Designing a minibinder for phosphoenolpyruvate synthase

The target is phosphoenolpyruvate synthase from Rhodobacterales.

Target sequence: MSVGVQKMVKARTAGVAMSLDPVTGDRTRIVIDASWGLGELVVSGVVTPDNYTVEKVLEEIVDRKISDKHVELVGDETLGEAIERDVPDERRTISCLSDAEIMAVARLAKRLEKRNKCPQDVEWAFDADLPEGENLLALQSRPETIWSQKKKAKPSNAYATGMMGIVNTLNNPLGSKT

Starting binder: MLFEVSKELFEELQKQLLELEEAYPGDVEVYPGKPTPDYGDRMVGEDPNGIILYFLEKNGKYYVEVEIN

A model of the two together, with the target as the first chain:
């Protein structure tokens, strides 16, 4: 889903989101790294990003680690390329995403995980020029590979594994053994 | 779809999920989550047919979320 055309995206804030905790493999978490400007500095590790953790089931922000984001990468229309510039002091140590924006990114990652049927590594950006509510872009999504091992997982249908039995118990709790 | 369940049902369903992982190795996968100060017991299970179960304990309440692709 990545476009790769710099001119089409003018990022105010950008980063990555993983629909699991990449350190522990905890699939109940969504972990977001974000910084000002274009996301290349986050992806390459040049800037220390803000880091947010969202609980996936209840959709709650459970941790915020705000960093000193002293450089950003911006498009230079004259050169037709991206340049680094200093972030003004008043922006360096404040959160680069609002709580609503953190949740929007988390829900995007959740939706992409559901669509692709495995944890995802999502590159995203908030476009500076698009209207609020329409300005979050998914630039690339790919399967997370360290924890979500791809298994040969097609030898049986849903009823052969017994997982539907658990689902049926949840839908009919009166049928549960006392 | 999100269900709030009793502690007893929560623990029983976790046990059943672990038994399914043992019975169907490589097909049913279980990923436990470590407790944190804000969240207690967590567990995720999935199978090759796209059924995903999320188990979550918070503040003495027990939840199971079901996703079916």
């Amino acid at each position: 889903m990545s476009v790769g055309v710099q001119k089409m995206v003018k990022a105010r804030t950008a980063g990555v989101a993983m629909s699991l905790d990449p350190v522990t493999g905890d699939r109940t978490r969504i972990v977001i790294d974000a910084s000002w400007g274009l996301g290349e500095l986050v992806v390459s590790g040049v800037v220390t990003p803000d880091n947010y953790t969202v609980e996936k089931v209840l959709e709650e922000i459970v941790d915020r680690k705000i960093s000193d984001k002293h450089v950003e990468l911006v498009g230079d229309e004259t050169l037709g390329e991206a340049i680094e510039r200093d972030v003004p002091d008043e922006r360096r140590t404040i959160s680069c995403l609002s709580d609503a924006e953190i949740m929007a990114v988390a829900r995007l990652a959740k939706r992409l995980e559901k669509r692709n049927k495995c944890p995802q590594d999502v590159e995203w950006a908030f476009d500076a020029d698009l209207p609020e509510g329409e300005n979050l872009l998914a630039l690339q999504s790919r399967p997370e590979t360290i924890w979500s091992q791809k298994k040969k997982a097609k030898p049986s249908n849903a009823y052969a594994t017994g997982m539907m039995g658990i689902v049926n118990t949840l839908n009919n709790p009166l049928g549960s053994k006392t | 779809m999100l269900f709030e369940v009793s502690k007893e049902l929560f623990e029983e369903l976790q046990k059943q999920l672990l038994e399914l992982e043992e019975a169907y190795p490589g097909d049913v996968e279980v990923y436990p989550g470590k407790p944190t100060p804000d969240y207690g017991d967590r567990m995720v299970g999935e199978d090759p047919n796209g059924i995903i179960l999320y188990f979550l304990e918070k503040n003495g309440k027990y939840y199971v979320e079901v996703e079916i692709n």

All structures and binding effects here are computed predictions, not measurements.

Problem: The binder's strand residue Glu29 rests against the target's Lys151. What does the swap Glu29Asp do?

Solution: Predicted binding is essentially unchanged, so the starting design remains the current lead. The shorter aspartate only grazes Lys151, suggesting that this contact matters little.

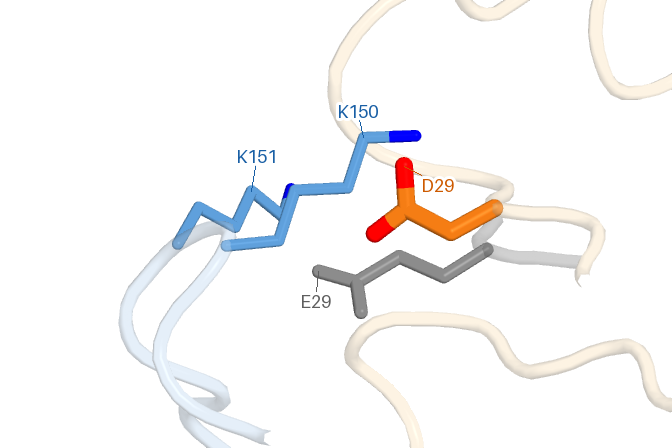
Glu29Asp near the target's Lys150 and Lys151, with the old side chain gray, the new one orange and target residues blue. In every panel, a dashed line is a polar contact in that particular model; only those that persist from model to model count as bonds in the text.

Problem: The binder's Glu46 forms a salt bridge with the target's Arg27, Leu56 touches Glu55, Val57 and Leu58, and Lys58 meets Leu58 and pairs with Glu60. How do Glu46Asp, Leu56Gln and Lys58Arg fare together?

Solution: This mutant is predicted to impair binding and is dropped. Its placement is uncertain, though polar glutamine may suit the greasy target patch poorly.

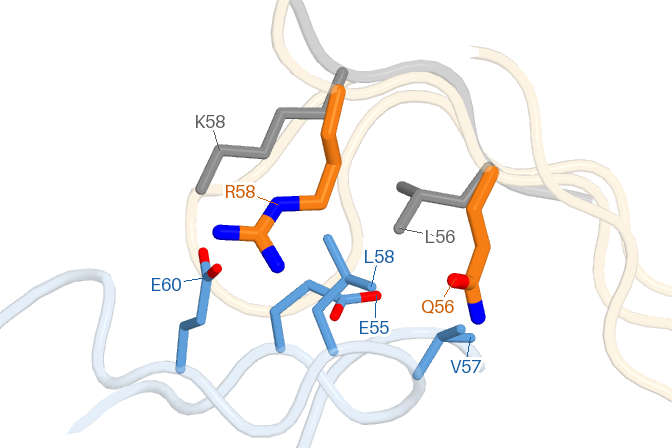
Leu56Gln and Lys58Arg, overlaid on the earlier pose, with the target's Glu55, Val57, Leu58 and Glu60.

Problem: Leu17, in the binder's helix, contacts the target's Met163. What about Leu17Val?

Solution: Predicted binding stays about level, and the current lead stands. The mutant cannot be placed reliably, so valine's fit remains in doubt.

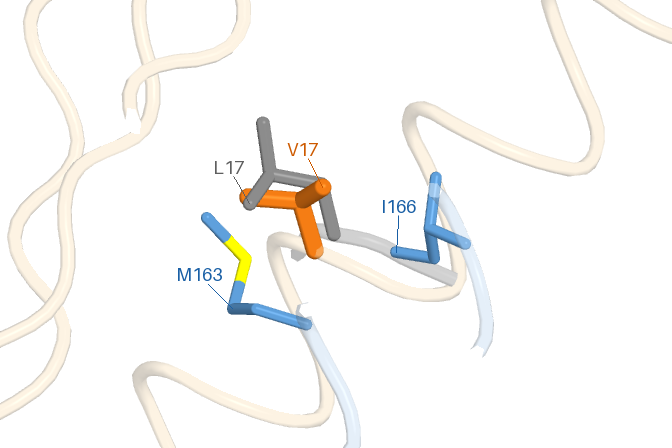
Leu17Val beside the target's Met163 and Ile166.

Problem: The binder's Leu13 lies against the target's Ile166, Thr169 and Leu170, its loop residue Pro48 against Ala153 and Thr161, and Leu56 against Glu55, Val57 and Leu58. What follows from Leu13Met, Pro48Phe and Leu56Tyr?

Solution: The trio is predicted to impair binding and is discarded. Two added rings might crowd the interface, but no dependable pose confirms this.

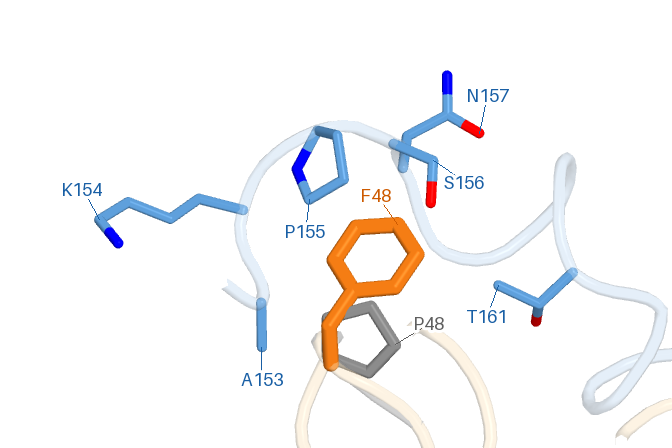
Pro48Phe, overlaid on the earlier pose, with the target's Ala153 through Asn157 and Thr161.

Problem: Val64, on the binder's last strand, touches the target's Leu170. How does Val64Leu compare?

Solution: One extra carbon is predicted to impair binding, so valine stays. The pose is unresolved, but valine's branching near the backbone may suit the strand better.

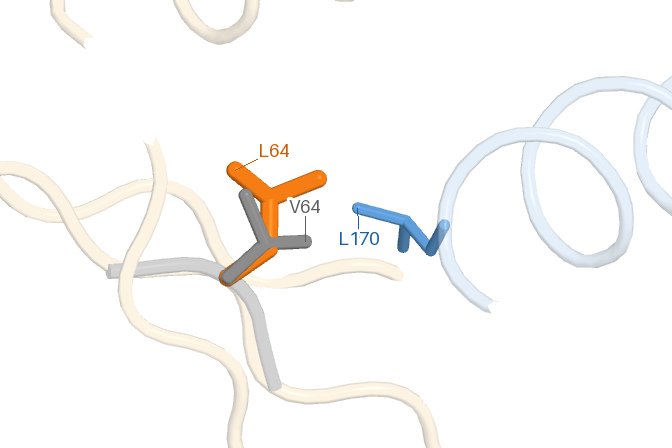
Val64Leu next to the target's Leu170.

Problem: The binder's Phe3 contacts the target's Leu170 and Asn171, while Tyr24 touches Thr161 and hydrogen-bonds to Ala160's backbone. What do Phe3Tyr and Tyr24His do?

Solution: The pair is predicted to improve binding and becomes the current lead. Tyr3 keeps the ring's contacts and adds a hydrogen bond to Asn171, while His24 bonds to the backbone of both Ala160 and Thr161. Either swap could help by anchoring an end of the target's helix.

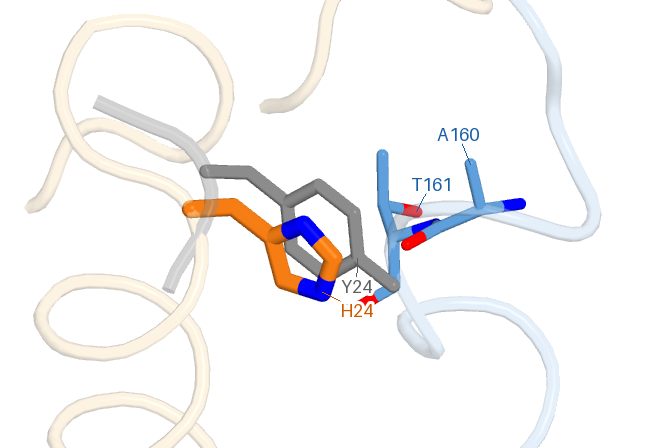
Tyr24His with the target's Ala160 and Thr161.

Problem: Leu56, on the binder's fourth strand, still touches the target's Glu55, Val57 and Leu58. What happens with Leu56Ile?

Solution: This swap is predicted to improve binding greatly, giving a new current lead. Ile56 sits against Thr28 and Val57, and the binder's Glu65 now reaches Val57 too. Isoleucine favors strands, and its shape probably seats the sheet more snugly.

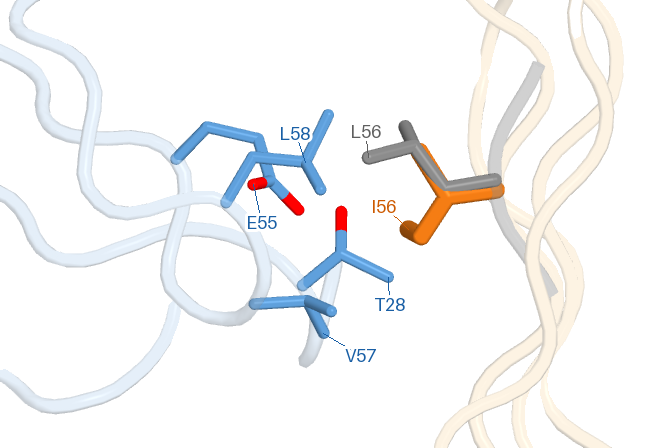
Leu56Ile among the target's Thr28, Glu55, Val57 and Leu58.

Problem: The binder's helical Leu20 covers the target's Gly162 and Met163. What is the effect of Leu20Arg?

Solution: Arginine is predicted to impair binding and is not kept. It retains both contacts, reaches Ile166 and hydrogen-bonds to Gly162's backbone, so lost contacts are no explanation. Placing a charge on a nonpolar surface may cost more than the bond returns.

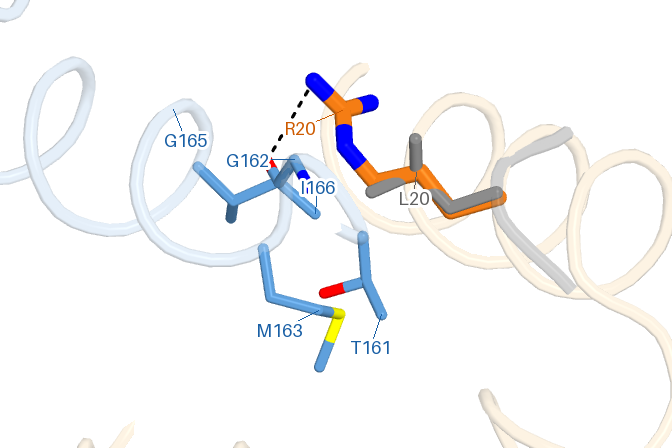
Leu20Arg with the target's Gly162, Met163 and Ile166.

Problem: The binder's Leu2 grazes the target's Val57 and Leu58, Leu17 contacts Met163, and His24 touches Thr161 and bonds to its backbone. How do Leu2Asp, Leu17Asp and His24Ile fare?

Solution: Together they are predicted to impair binding severely, and the current lead holds. No trustworthy pose emerges. Plausibly, the aspartates put charge against greasy residues, while isoleucine's side chain cannot hydrogen-bond.

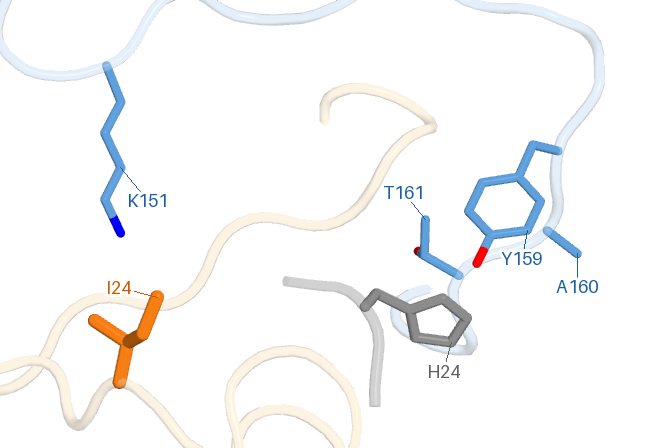
His24Ile, overlaid on the earlier pose, near the target's Tyr159, Ala160 and Thr161.

Problem: The binder's Leu20 lies on the target's Gly162 and Met163, and Glu46 pairs with Arg27. What comes of Leu20Trp with Glu46Asp?

Solution: The mutant is predicted to impair binding sharply and is set aside. Asp46 keeps the salt bridge, but Trp20 trades Met163 for Thr161. The binder's His24 loses Thr161 and Gln16 loses Ile166, although Leu17 gains Ile166. The bulky ring may displace its neighbors, though the two swaps cannot be separated.

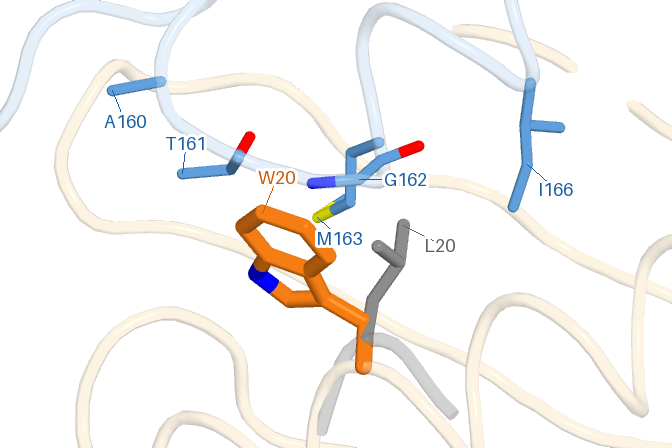
Leu20Trp with the target's Thr161, Gly162, Met163 and Ile166.

Problem: The binder's Glu29 now only brushes the target's Lys151, and Glu65 touches Val57. Its loop residue Arg42 pairs with Asp26 and hydrogen-bonds to Thr28, close to the target's Arg29. What do Glu29Tyr, Arg42Ser and Glu65Asp do?

Solution: They are predicted to improve binding, and all three enter the current lead. Tyr29 rests on Lys150, Ser42 still touches Thr28, and Asp65 keeps Val57. The binder's Leu2 settles on Leu58, and its Thr36 hydrogen-bonds to the target's Arg29. Relieving repulsion between the arginines may outweigh the lost salt bridge, but no swap can claim sole credit.

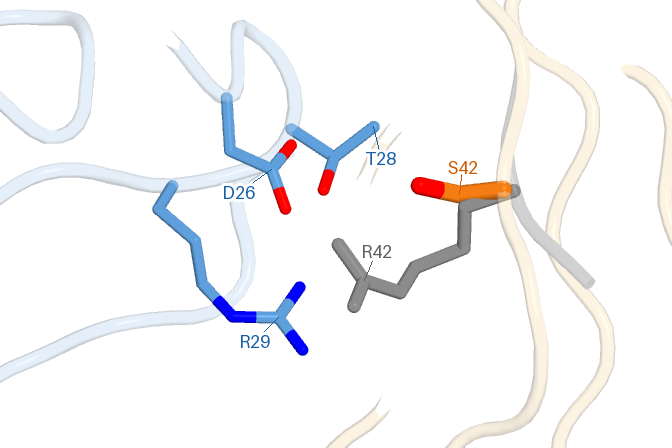
Arg42Ser near the target's Asp26, Thr28 and Arg29.

Problem: The binder's Tyr3 touches the target's Leu170 and bonds to Asn171, Tyr39 contacts Glu55, Leu58 and Val62 and bonds to Glu60, and Ile51 meets Met163 and Met164. What about Tyr3Leu, Tyr39Phe and Ile51Ala?

Solution: These swaps are predicted to impair binding heavily and are rejected. Both tyrosine hydrogen bonds vanish, Ala51 hardly reaches the target, and the binder's Leu20 and Val28 lose Met163. A new salt bridge from its Asp27 to Lys154 apparently cannot compensate.

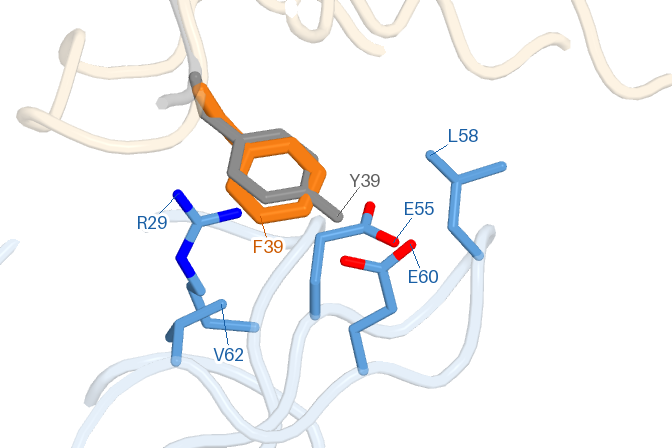
Tyr39Phe with the target's Glu55, Leu58, Glu60 and Val62.

Problem: The binder's Tyr3 meets the target's Leu170 and Asn171, Leu13 spans Ile166, Thr169 and Leu170, and Pro48 now touches Ser156 and Thr161. How does a mutant with Tyr3Leu, Leu13Asn and Pro48Arg fare?

Solution: It is predicted to impair binding greatly, so the current lead stays. Leu3 lacks the Asn171 bond, Asn13 retains only Ile166, and Arg48 shifts to Tyr159. The grip on the target's helix probably loosens, despite new contacts from the binder's Met1 and Leu9.

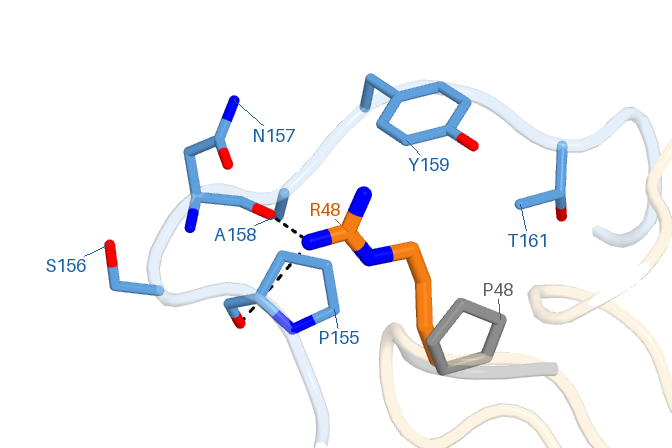
Pro48Arg beside the target's Ser156, Tyr159 and Thr161.

Problem: The binder's loop residue Pro35 has no lasting contact with the target. What does Pro35Lys do?

Solution: Predicted binding barely moves, and the swap is not adopted. Lysine finds no steady partner either, which probably explains the indifference.

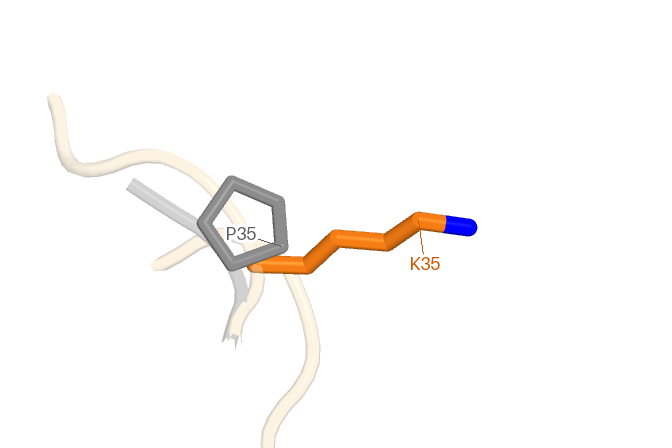
Pro35Lys, with no target residue close enough to draw.

Problem: The binder's His24 holds the target's Thr161, while Tyr54 lies on Lys56 and Val57 and hydrogen-bonds to Glu113. What follows from His24Gln and Tyr54Arg?

Solution: The pair is predicted to impair binding severely and is dropped. Without a reliable pose the cause is uncertain, but two rings are lost and arginine might repel the target's Lys56.

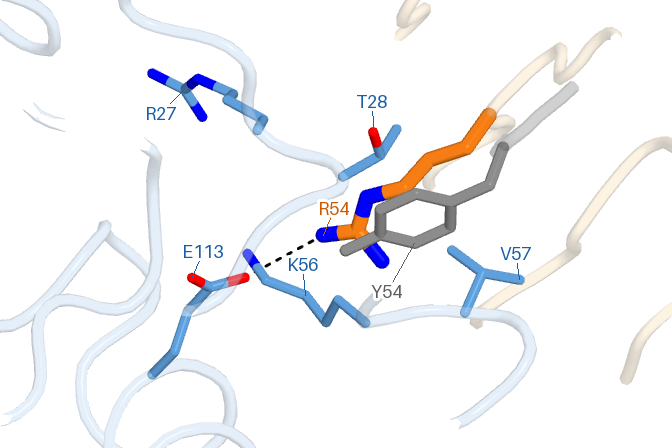
Tyr54Arg near the target's Lys56, Val57 and Glu113.

The best design carries Phe3Tyr, Tyr24His, Glu29Tyr, Arg42Ser, Leu56Ile and Glu65Asp. It is predicted to bind far better than the start, with a confidently modelled interface.

Final binder: MLYEVSKELFEELQKQLLELEEAHPGDVYVYPGKPTPDYGDSMVGEDPNGIILYFIEKNGKYYVDVEIN

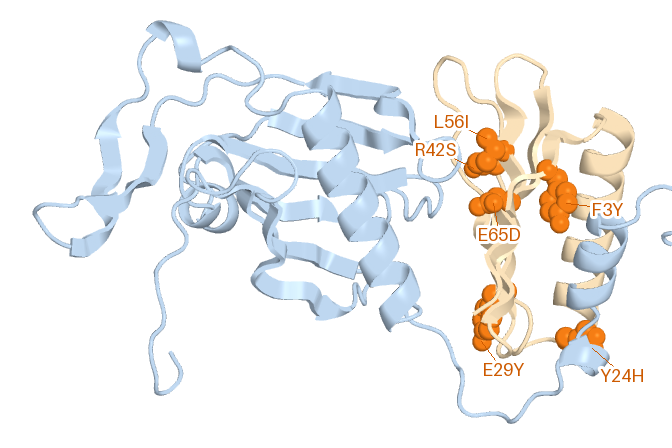
The final complex, target pale blue and binder pale orange, with side chains that differ from the start as orange spheres.

The predictions favor covering the target's helical Met163, Ile166, Val167 and Leu170 with medium nonpolar side chains, at binder positions 13, 17, 20, 51, 53, 64 and 66. The binder's Tyr3 and His24 add hydrogen bonds near the helix's ends. At the target's Thr28 and Val57, the binder's Ile56 gives the clearest single predicted gain.

Around these patches, the favored binder uses Tyr39 and Lys58 to engage Glu60, Tyr54 for Glu113 and Glu46 for Arg27, with a small, uncharged Ser42 beside Thr28. The predictions argue against arginine at binder position 20 and leucine at 64. Less certainly, since those swaps come in groups, they discourage placing charges or bulky rings on the target's helix, shrinking the side chains that cover it, and removing the tyrosines' hydrogen bonds.